User: The target is a bacterial DUF559 domain-containing protein: MRRLIPYRRDLKERAQELRKNMTLAELTLWDKIRRKATGAEFHRQVPLLDYIVDFYCHEIGLAIELDGSIHENQIIEDGLRQGRLEEKGVHFLRFTNEEVFKDIDAVIIAIEDRIEECL

The starting antibody Fv, numbered sequentially along each chain, is: VH: QVQLVQSGAEVKKPGASVKVSCKASGYSDTLYVTNWMRQAPGQGLEWMGWILNDDDETTYADKFQGRVTFTLDTSISTAYMELSRLRSDDTAVYYCARNDFSFTGIDQLKQIWGQGTLVTVSS VL: DVVMTQSPLSLPVTLGQPASISCRSSQSLSYNGAYIELHWYLQKPGQSPQLLIYLVSRRASGVPDRFSGSGSGTDFTLKISRVEAEDVGVYYCMQRLGYLSTFGQGTKLEIK

Predicted complex (target, then binder):
């Protein structure tokens, strides 16, 4: 059984606000991965430690993030954020907004390939 | 192609509530958002908020928070907007508009609007 | 709230001539490398609004290539290279920064 990663309690309300405020690119990707369309169950705007990730599958520890998303922007801490979550077993996959709008099929293939690597 | 058909015009007294429906002509299993806007006579467009057809997440503009409720009935492909404690300055045409988030790499965004519903609030 | 200010509010144009409409936001809509959610709508007389341009510069389905959009930061522009009679109506810009959307006050385009 996979252990849940703890998160800072006050992020729950922020995550709810972010779900109301997903960008066009995030919604475009969500349409393609929701309801286990890739075979993995993703959730959107998921609190983990002191952070919120754009999309996350608990079963395999896979986070998917879109660069340039509207979040608390602490660019200097991005490497620390990813490193701290990777220490907890989180894997990251990142895409640009342009990749989502212009080549969504390649994005989905990359996600499916990464899911296979995590199994 | 989806069409949005809204409920008919309504006349209300101050203090009442109104519920406007917005029915889509077909079923879709894709992600979509329904926006609600209004336009007072001779005035510009005003965004009221939106509802997502995934977990029914809602966002309301601050001006309407506490007075407006959006709902979905997916079994009949219908979105609803209910505005309570009506005032004379709520007289407007109310619009729903739907954005679908399906892309195929060369797609252009499509947005479909309902025909509008006139709500008149008169004392 | 982000306030969107359009200019001009009234735009009389001779058929076949170019037109330009400005939209300015009260805060920057730019976000390092991200697409800007700034959109343009046309409401023709007696009709519901229709989307013209999304994400600053992308034309919506069915929109002629004489329409173009540009801008960044706080300043955005809609251009019509040659105005046609069917272009008459009220043009709105709209932003979506965060979870709230706001419209500009509108620009009425008329043929002189």
């Amino acid at each position: 059984m996979r252990r849940l990663i703890p998160y800072r309690r006050d992020l729950k309300e922020r995550a709810q606000e972010l779900r109301k405020n997903m960008t066009l690119a995030e919604l475009t990707l969500w349409d393609k991965i929701r309801r286990k369309a890739t075979g993995a169950e993703f959730h959107r705007q998921v609190p983990l430690l002191d952070y919120i990730v754009d999309f996350y599958c608990h079963e395999i520890g896979l986070a998917i993030e879109l660069d340039g998303s509207i979040h608390e922007n602490q660019i200097i801490e991005d490497g620390l954020r990813q490193g701290r979550l990777e220490e907890k077993g989180v894997h990251f996959l990142r895409f640009t907004n342009e990749e989502v709008f212009k080549d969504i099929d390649a994005v989905i293939i990359a996600i499916e390939d990464r899911i296979e690597e995590c199994l | 192609q989806v069409q949005l058909v809204q409920s008919g015009a309504e006349v209300k007294k101050p203090g009442a509530s109104v519920k406007v429906s917005c029915k889509a002509s077909g079923y879709s299993d894709t992600l979509y958002v329904t926006n609600w806007m209004r336009q007072a006579p001779g005035q510009g467009l005003e965004w009221m908020g939106w509802i997502l057809n995934d977990d029914d997440e809602t966002t309301y503009a601050d001006k309407f928070q506490g007075r407006v409720t959006f709902t979905l009935d997916t079994s009949i492909s219908t979105a609803y907007m209910e505005l309570s404690r009506l005032r004379s300055d709520d007289t407007a045409v109310y619009y729903c508009a739907r954005n679908d988030f399906s892309f195929t790499g060369i797609d252009q965004l499509k947005q479909i609007w309902g025909q509008g519903t006139l709500v008149t609030v008169s004392s | 709230d982000v306030v969107m200010t359009q200019s001009p509010l009234s735009l009389p144009v001779t058929l076949g001539q170019p037109a330009s409409i400005s939209c300015r936001s009260s805060q920057s809509l730019s976000y390092n490398g991200a697409y800007i959610e700034l959109h343009w709508y046309l409401q023709k007389p007696g009709q519901s609004p229709q989307l013209l341009i999304y994400l600053v510069s992308r034309r919506a389905s069915g929109v002629p290539d004489r329409f173009s959009g540009s801008g960044s930061g706080t300043d955005f522009t809609l251009k019509i290279s040659r105005v046609e009679a069917e272009d008459v109506g009220v043009y709105y810009c709209m932003q979506r920064l965060g979870y709230l959307s706001t419209f500009g006050q509108g620009t009425k385009l008329e043929i002189k």

All structures and outcomes here are computed predictions rather than laboratory measurements.

What is the expected effect of VH S102Y on binding?

Advisor: It is expected to diminish binding, so the starting design remains the current lead. This CDR-H3 serine only grazes target D31 and K32, and with tyrosine the complex cannot be placed reliably. The ring may be too bulky here.

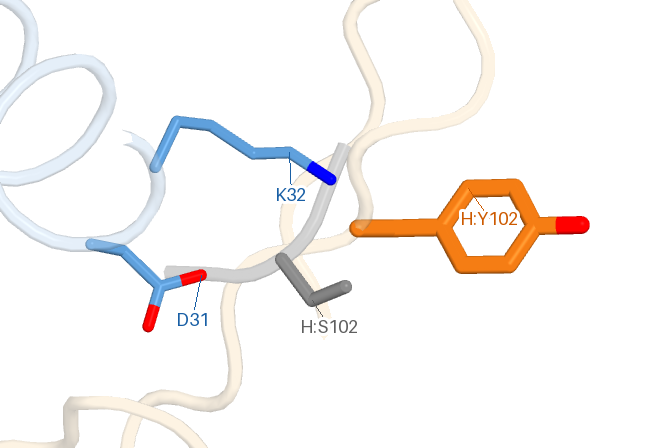
VH S102Y beside target D31 and K32, with the old side chain gray, the new one orange and target residues blue. Only one of the repeated predictions is pictured each time, with dashes for its possible hydrogen bonds; the discussion ignores those that don't recur across predictions.

User: Does VL Y31R tend to improve or spoil binding?

Advisor: It tends to improve predicted binding and is carried forward. The CDR-L1 tyrosine rests against target G68, S69 and I70, whereas arginine just brushes target T23, G68 and I70. These lighter contacts do not explain the gain.

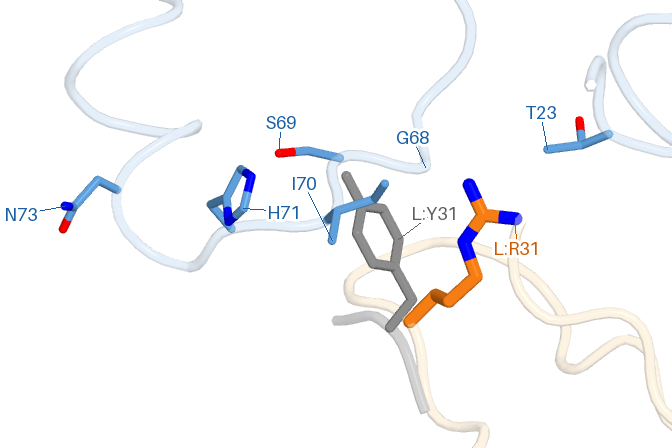
VL Y31R with target T23, G68, S69 and I70.

User: How does VH D54F affect the favourability of binding?

Advisor: Predicted favourability drops sharply. The CDR-H2 aspartate lies against target W30, hydrogen-bonds to it, and forms salt bridges with target R34 and R44. Phenylalanine can supply neither the hydrogen bond nor the charge, which probably explains why this candidate has no dependable pose.

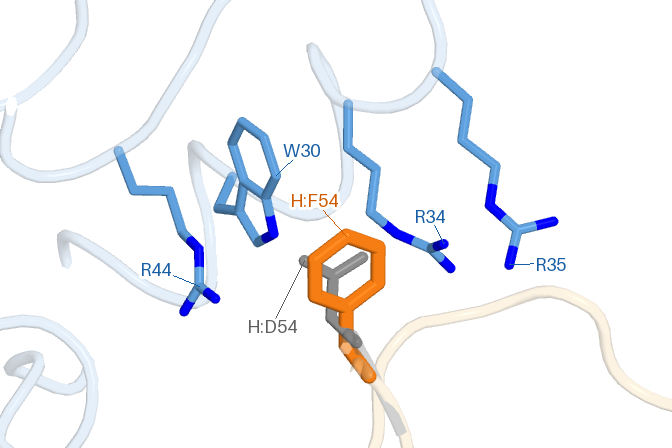
VH D54F with target W30, R34, R35 and R44.

User: What is the expected outcome of VH N53E?

Advisor: Probably diminished binding. The CDR-H2 asparagine hardly reaches target R34, while glutamate pairs with target R34 and R35. However, the salt bridge to target R44 passes from VH D54 to VH D55. That rearrangement may cost more than the new pairs bring.

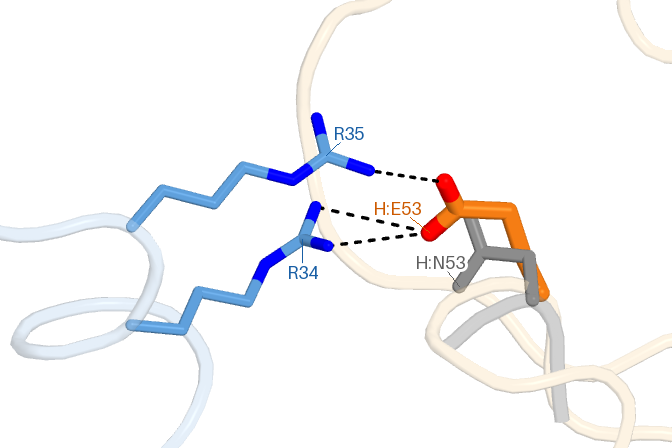
VH N53E with target R34 and R35.

User: What happens to binding with VH N99L/S102G?

Advisor: It is predicted to go up, and this candidate becomes the current lead. In CDR-H3, N99 has no lasting target contact, while leucine lightly touches target L24. Glycine, like serine, skims target D31 and K32.

Their neighbours change more. VH F101 now packs against target D31, and VH F101 and F103 gain backbone hydrogen bonds to target K32. Packing is lost between VH F103 and target F101, and between VL A34 and target G68. Glycine's flexibility may let the loop settle differently, but neither mutation can be credited alone.

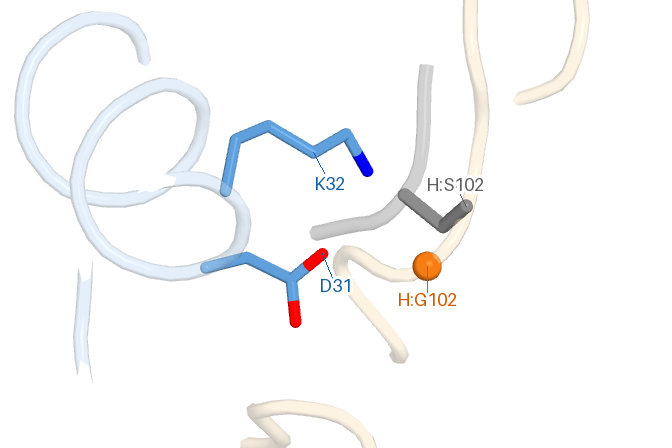
VH S102G with target D31 and K32.

User: What is the net effect of adding VL G98Q?

Advisor: Essentially none is predicted, so the current lead stands. Glycine and glutamine both make only glancing contact with target N21 from CDR-L3, suggesting that the longer side chain finds little to hold.

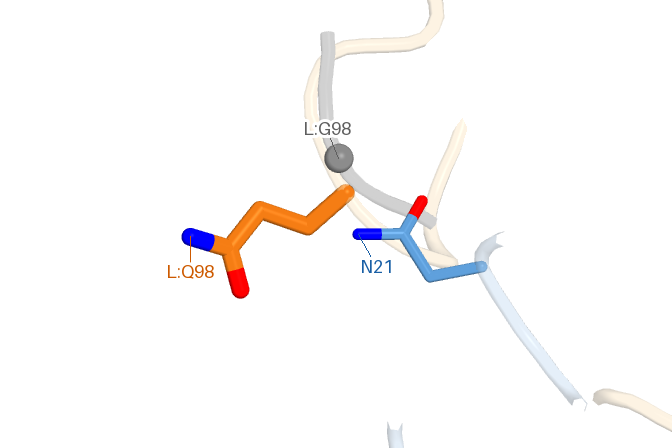
VL G98Q with target N21.

User: What effect is VL R58Y expected to have?

Advisor: It is expected to enhance binding and joins the current lead. The CDR-L2 arginine grazes target E98, whereas tyrosine grazes target K102, and VL Y35 gains a backbone hydrogen bond to target N97. In the starting model the arginine sits near target K102, so relief of charge repulsion may contribute.

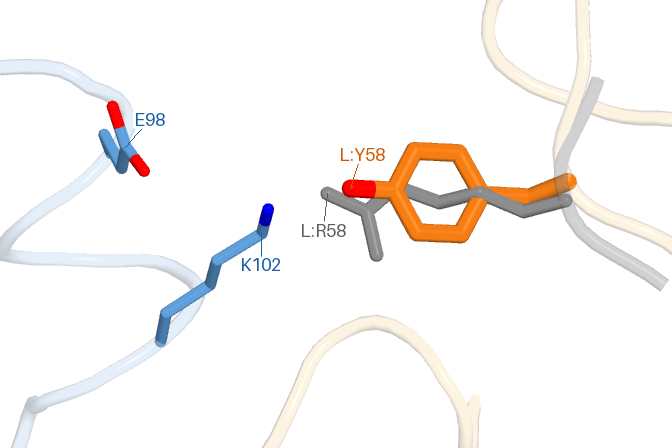
VL R58Y with target E98 and K102.

User: Does VH G105L/VL G98S tend to help or harm binding?

Advisor: In the predictions it seems to do neither, and the pair is not kept. The CDR-H3 glycine brushes target F101, while leucine packs against target K102. At VL 98, serine keeps a faint contact with target N21 and loses one with target I70. The added packing brings no evident benefit in this combination.

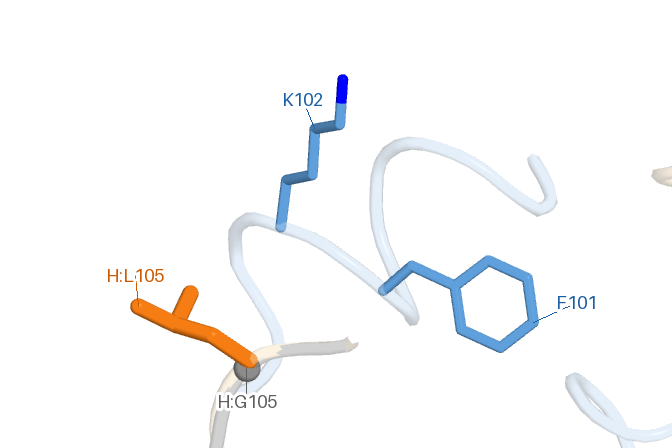
VH G105L with target F101 and K102.

User: How does the favourability of binding respond to VH L31Q?

Advisor: It is predicted to fall steeply. This CDR-H1 leucine nestles among target L27, W30, D31 and R34, with a backbone hydrogen bond to that aspartate. Glutamine yields no trustworthy pose, plausibly because a polar amide suits the partly hydrophobic site poorly.

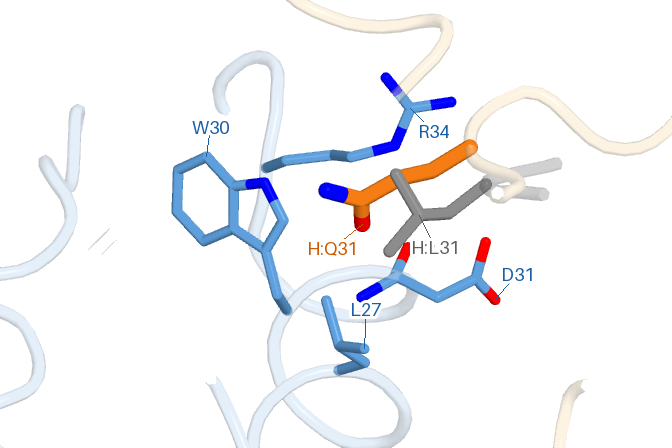
VH L31Q overlaid on the current lead's pose, with target L27, W30, D31 and R34.

User: What binding outcome is expected for VH F103S?

Advisor: Weaker binding is expected. The CDR-H3 phenylalanine lies against target T28 and makes a backbone hydrogen bond to target K32, a residue that serine scarcely touches. VH F101 loses its packing against target D31 and its bond to target K32, and VL Y35 loses its bond to target N97.

VH G102 gains a backbone bond to target K32 and VH T104 packs against target I104, apparently without compensating. The ring may help position the whole loop.

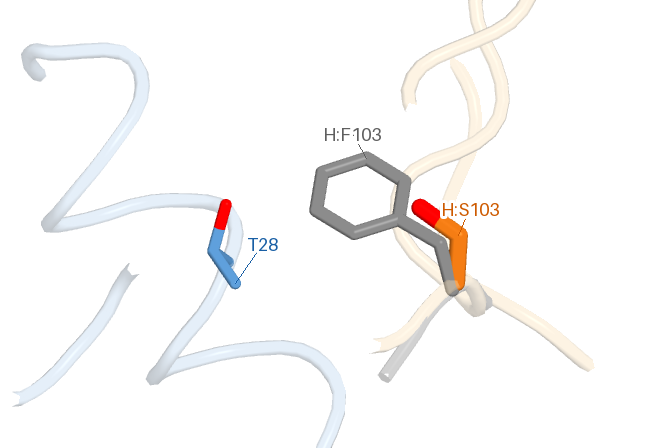
VH F103S with target T28.

User: What happens to binding with VH T30S?

Advisor: It is predicted to stay about level, so threonine remains. Both residues make a backbone hydrogen bond from CDR-H1 to target R34, suggesting that threonine's extra methyl group matters little.

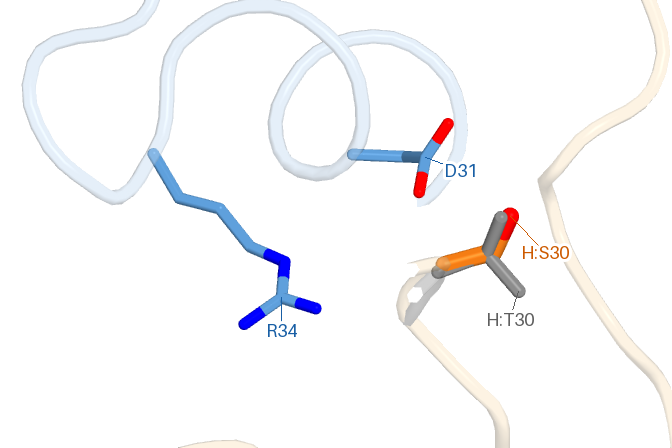
VH T30S with target D31 and R34.

User: What is the net effect of VH L31W/T58E on the current lead?

Advisor: A large net loss in predicted binding. Beforehand, VH L31 fits against target L27, W30, D31 and R34, while T58 in CDR-H2 just reaches target K20. Afterwards, no reliable pose emerges. Tryptophan may overcrowd the leucine's site, though the glutamate's role cannot be separated out.

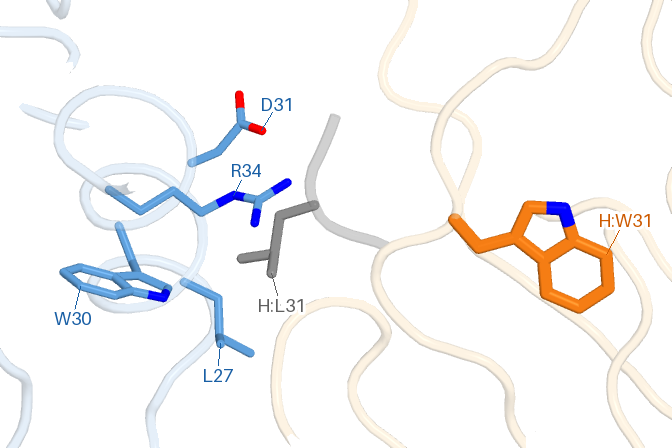
VH L31W overlaid on the current lead's pose, with target L27, W30, D31 and R34.

User: What effect should I expect from VH D29L/VL G98N?

Advisor: It is expected to diminish binding greatly. D29 in CDR-H1 makes a backbone hydrogen bond to target R34, and VL G98 skims target N21 and I70. The candidate's pose is too uncertain to show new contacts. Since VL 98 tolerates glutamine and serine, losing an acid near target R34 is the likelier cause, but neither mutation is isolated.

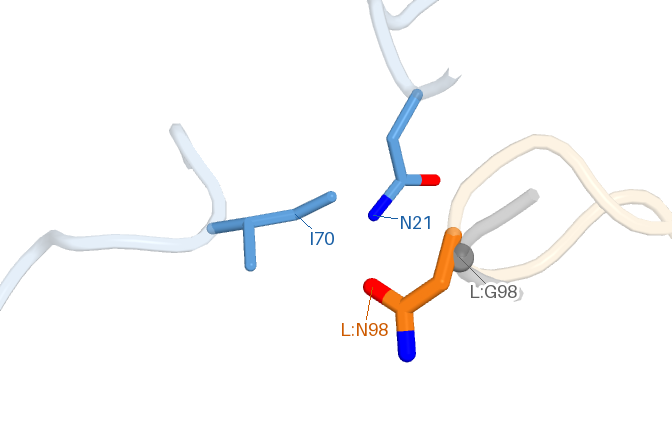
VL G98N overlaid on the current lead's pose, with target N21 and I70.

User: Does VH L52D tend to strengthen or weaken binding?

Advisor: It tends to weaken predicted binding severely. The CDR-H2 leucine presses against target L27, and the aspartate candidate cannot be positioned with confidence. Putting a charge against that hydrophobic helix residue is probably costly.

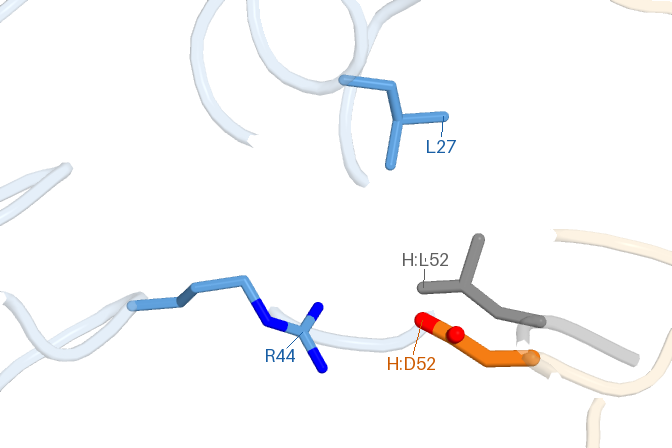
VH L52D overlaid on the current lead's pose, with target L27 and R44.

User: How is the favourability of binding affected by VL R96Y?

Advisor: It is predicted to be about unchanged, so arginine stays. The CDR-L3 arginine hydrogen-bonds to the backbone of target M22, whereas tyrosine rests against target N21. One interaction may roughly offset the other.

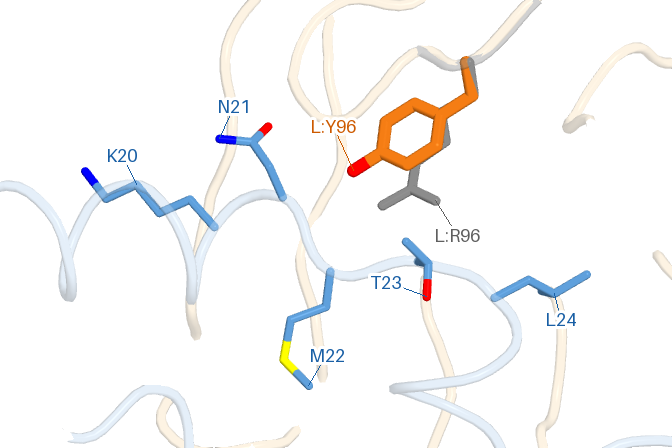
VL R96Y with target K20, N21, M22, T23 and L24.

User: Which candidate is best overall, and what does this target want from a binder?

Advisor: The best carries VH N99L/S102G and VL Y31R/R58Y. It is predicted to bind far better than the start, with a confidently modelled interface. Its sequence is: VH: QVQLVQSGAEVKKPGASVKVSCKASGYSDTLYVTNWMRQAPGQGLEWMGWILNDDDETTYADKFQGRVTFTLDTSISTAYMELSRLRSDDTAVYYCARLDFGFTGIDQLKQIWGQGTLVTVSS VL: DVVMTQSPLSLPVTLGQPASISCRSSQSLSRNGAYIELHWYLQKPGQSPQLLIYLVSYRASGVPDRFSGSGSGTDFTLKISRVEAEDVGVYYCMQRLGYLSTFGQGTKLEIK

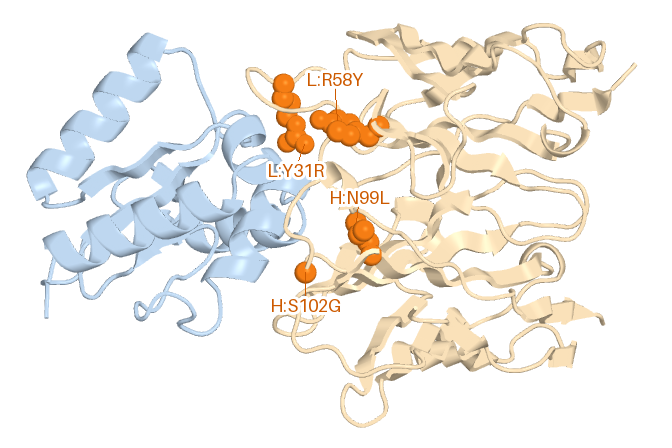
The final complex, with the target pale blue, the binder pale orange and side chains that differ from the start as orange spheres.

The predictions favor hydrophobic side chains along the target helix bearing L24, L27, T28 and W30. Leucines at VH 31 and 52 and phenylalanine at VH 103 have direct support from single mutations, and VH W50 and F101 share that surface. Beside it, they favor aspartate at VH 54, facing target R34 and R44. VH I106, VL Y35 and VL L55 cover target F101, though their importance is inferred from contacts alone.

They also favor VH L99 and G102 as a pair, arginine over tyrosine at VL 31, and tyrosine over arginine at VL 58. VH 30, VL 96 and VL 98 allow some variation.

They disfavor polar or charged replacements in the hydrophobic patch, bulky rings at VH 54, VH 102 and possibly VH 31, and glutamate at VH 53 despite its added salt bridges.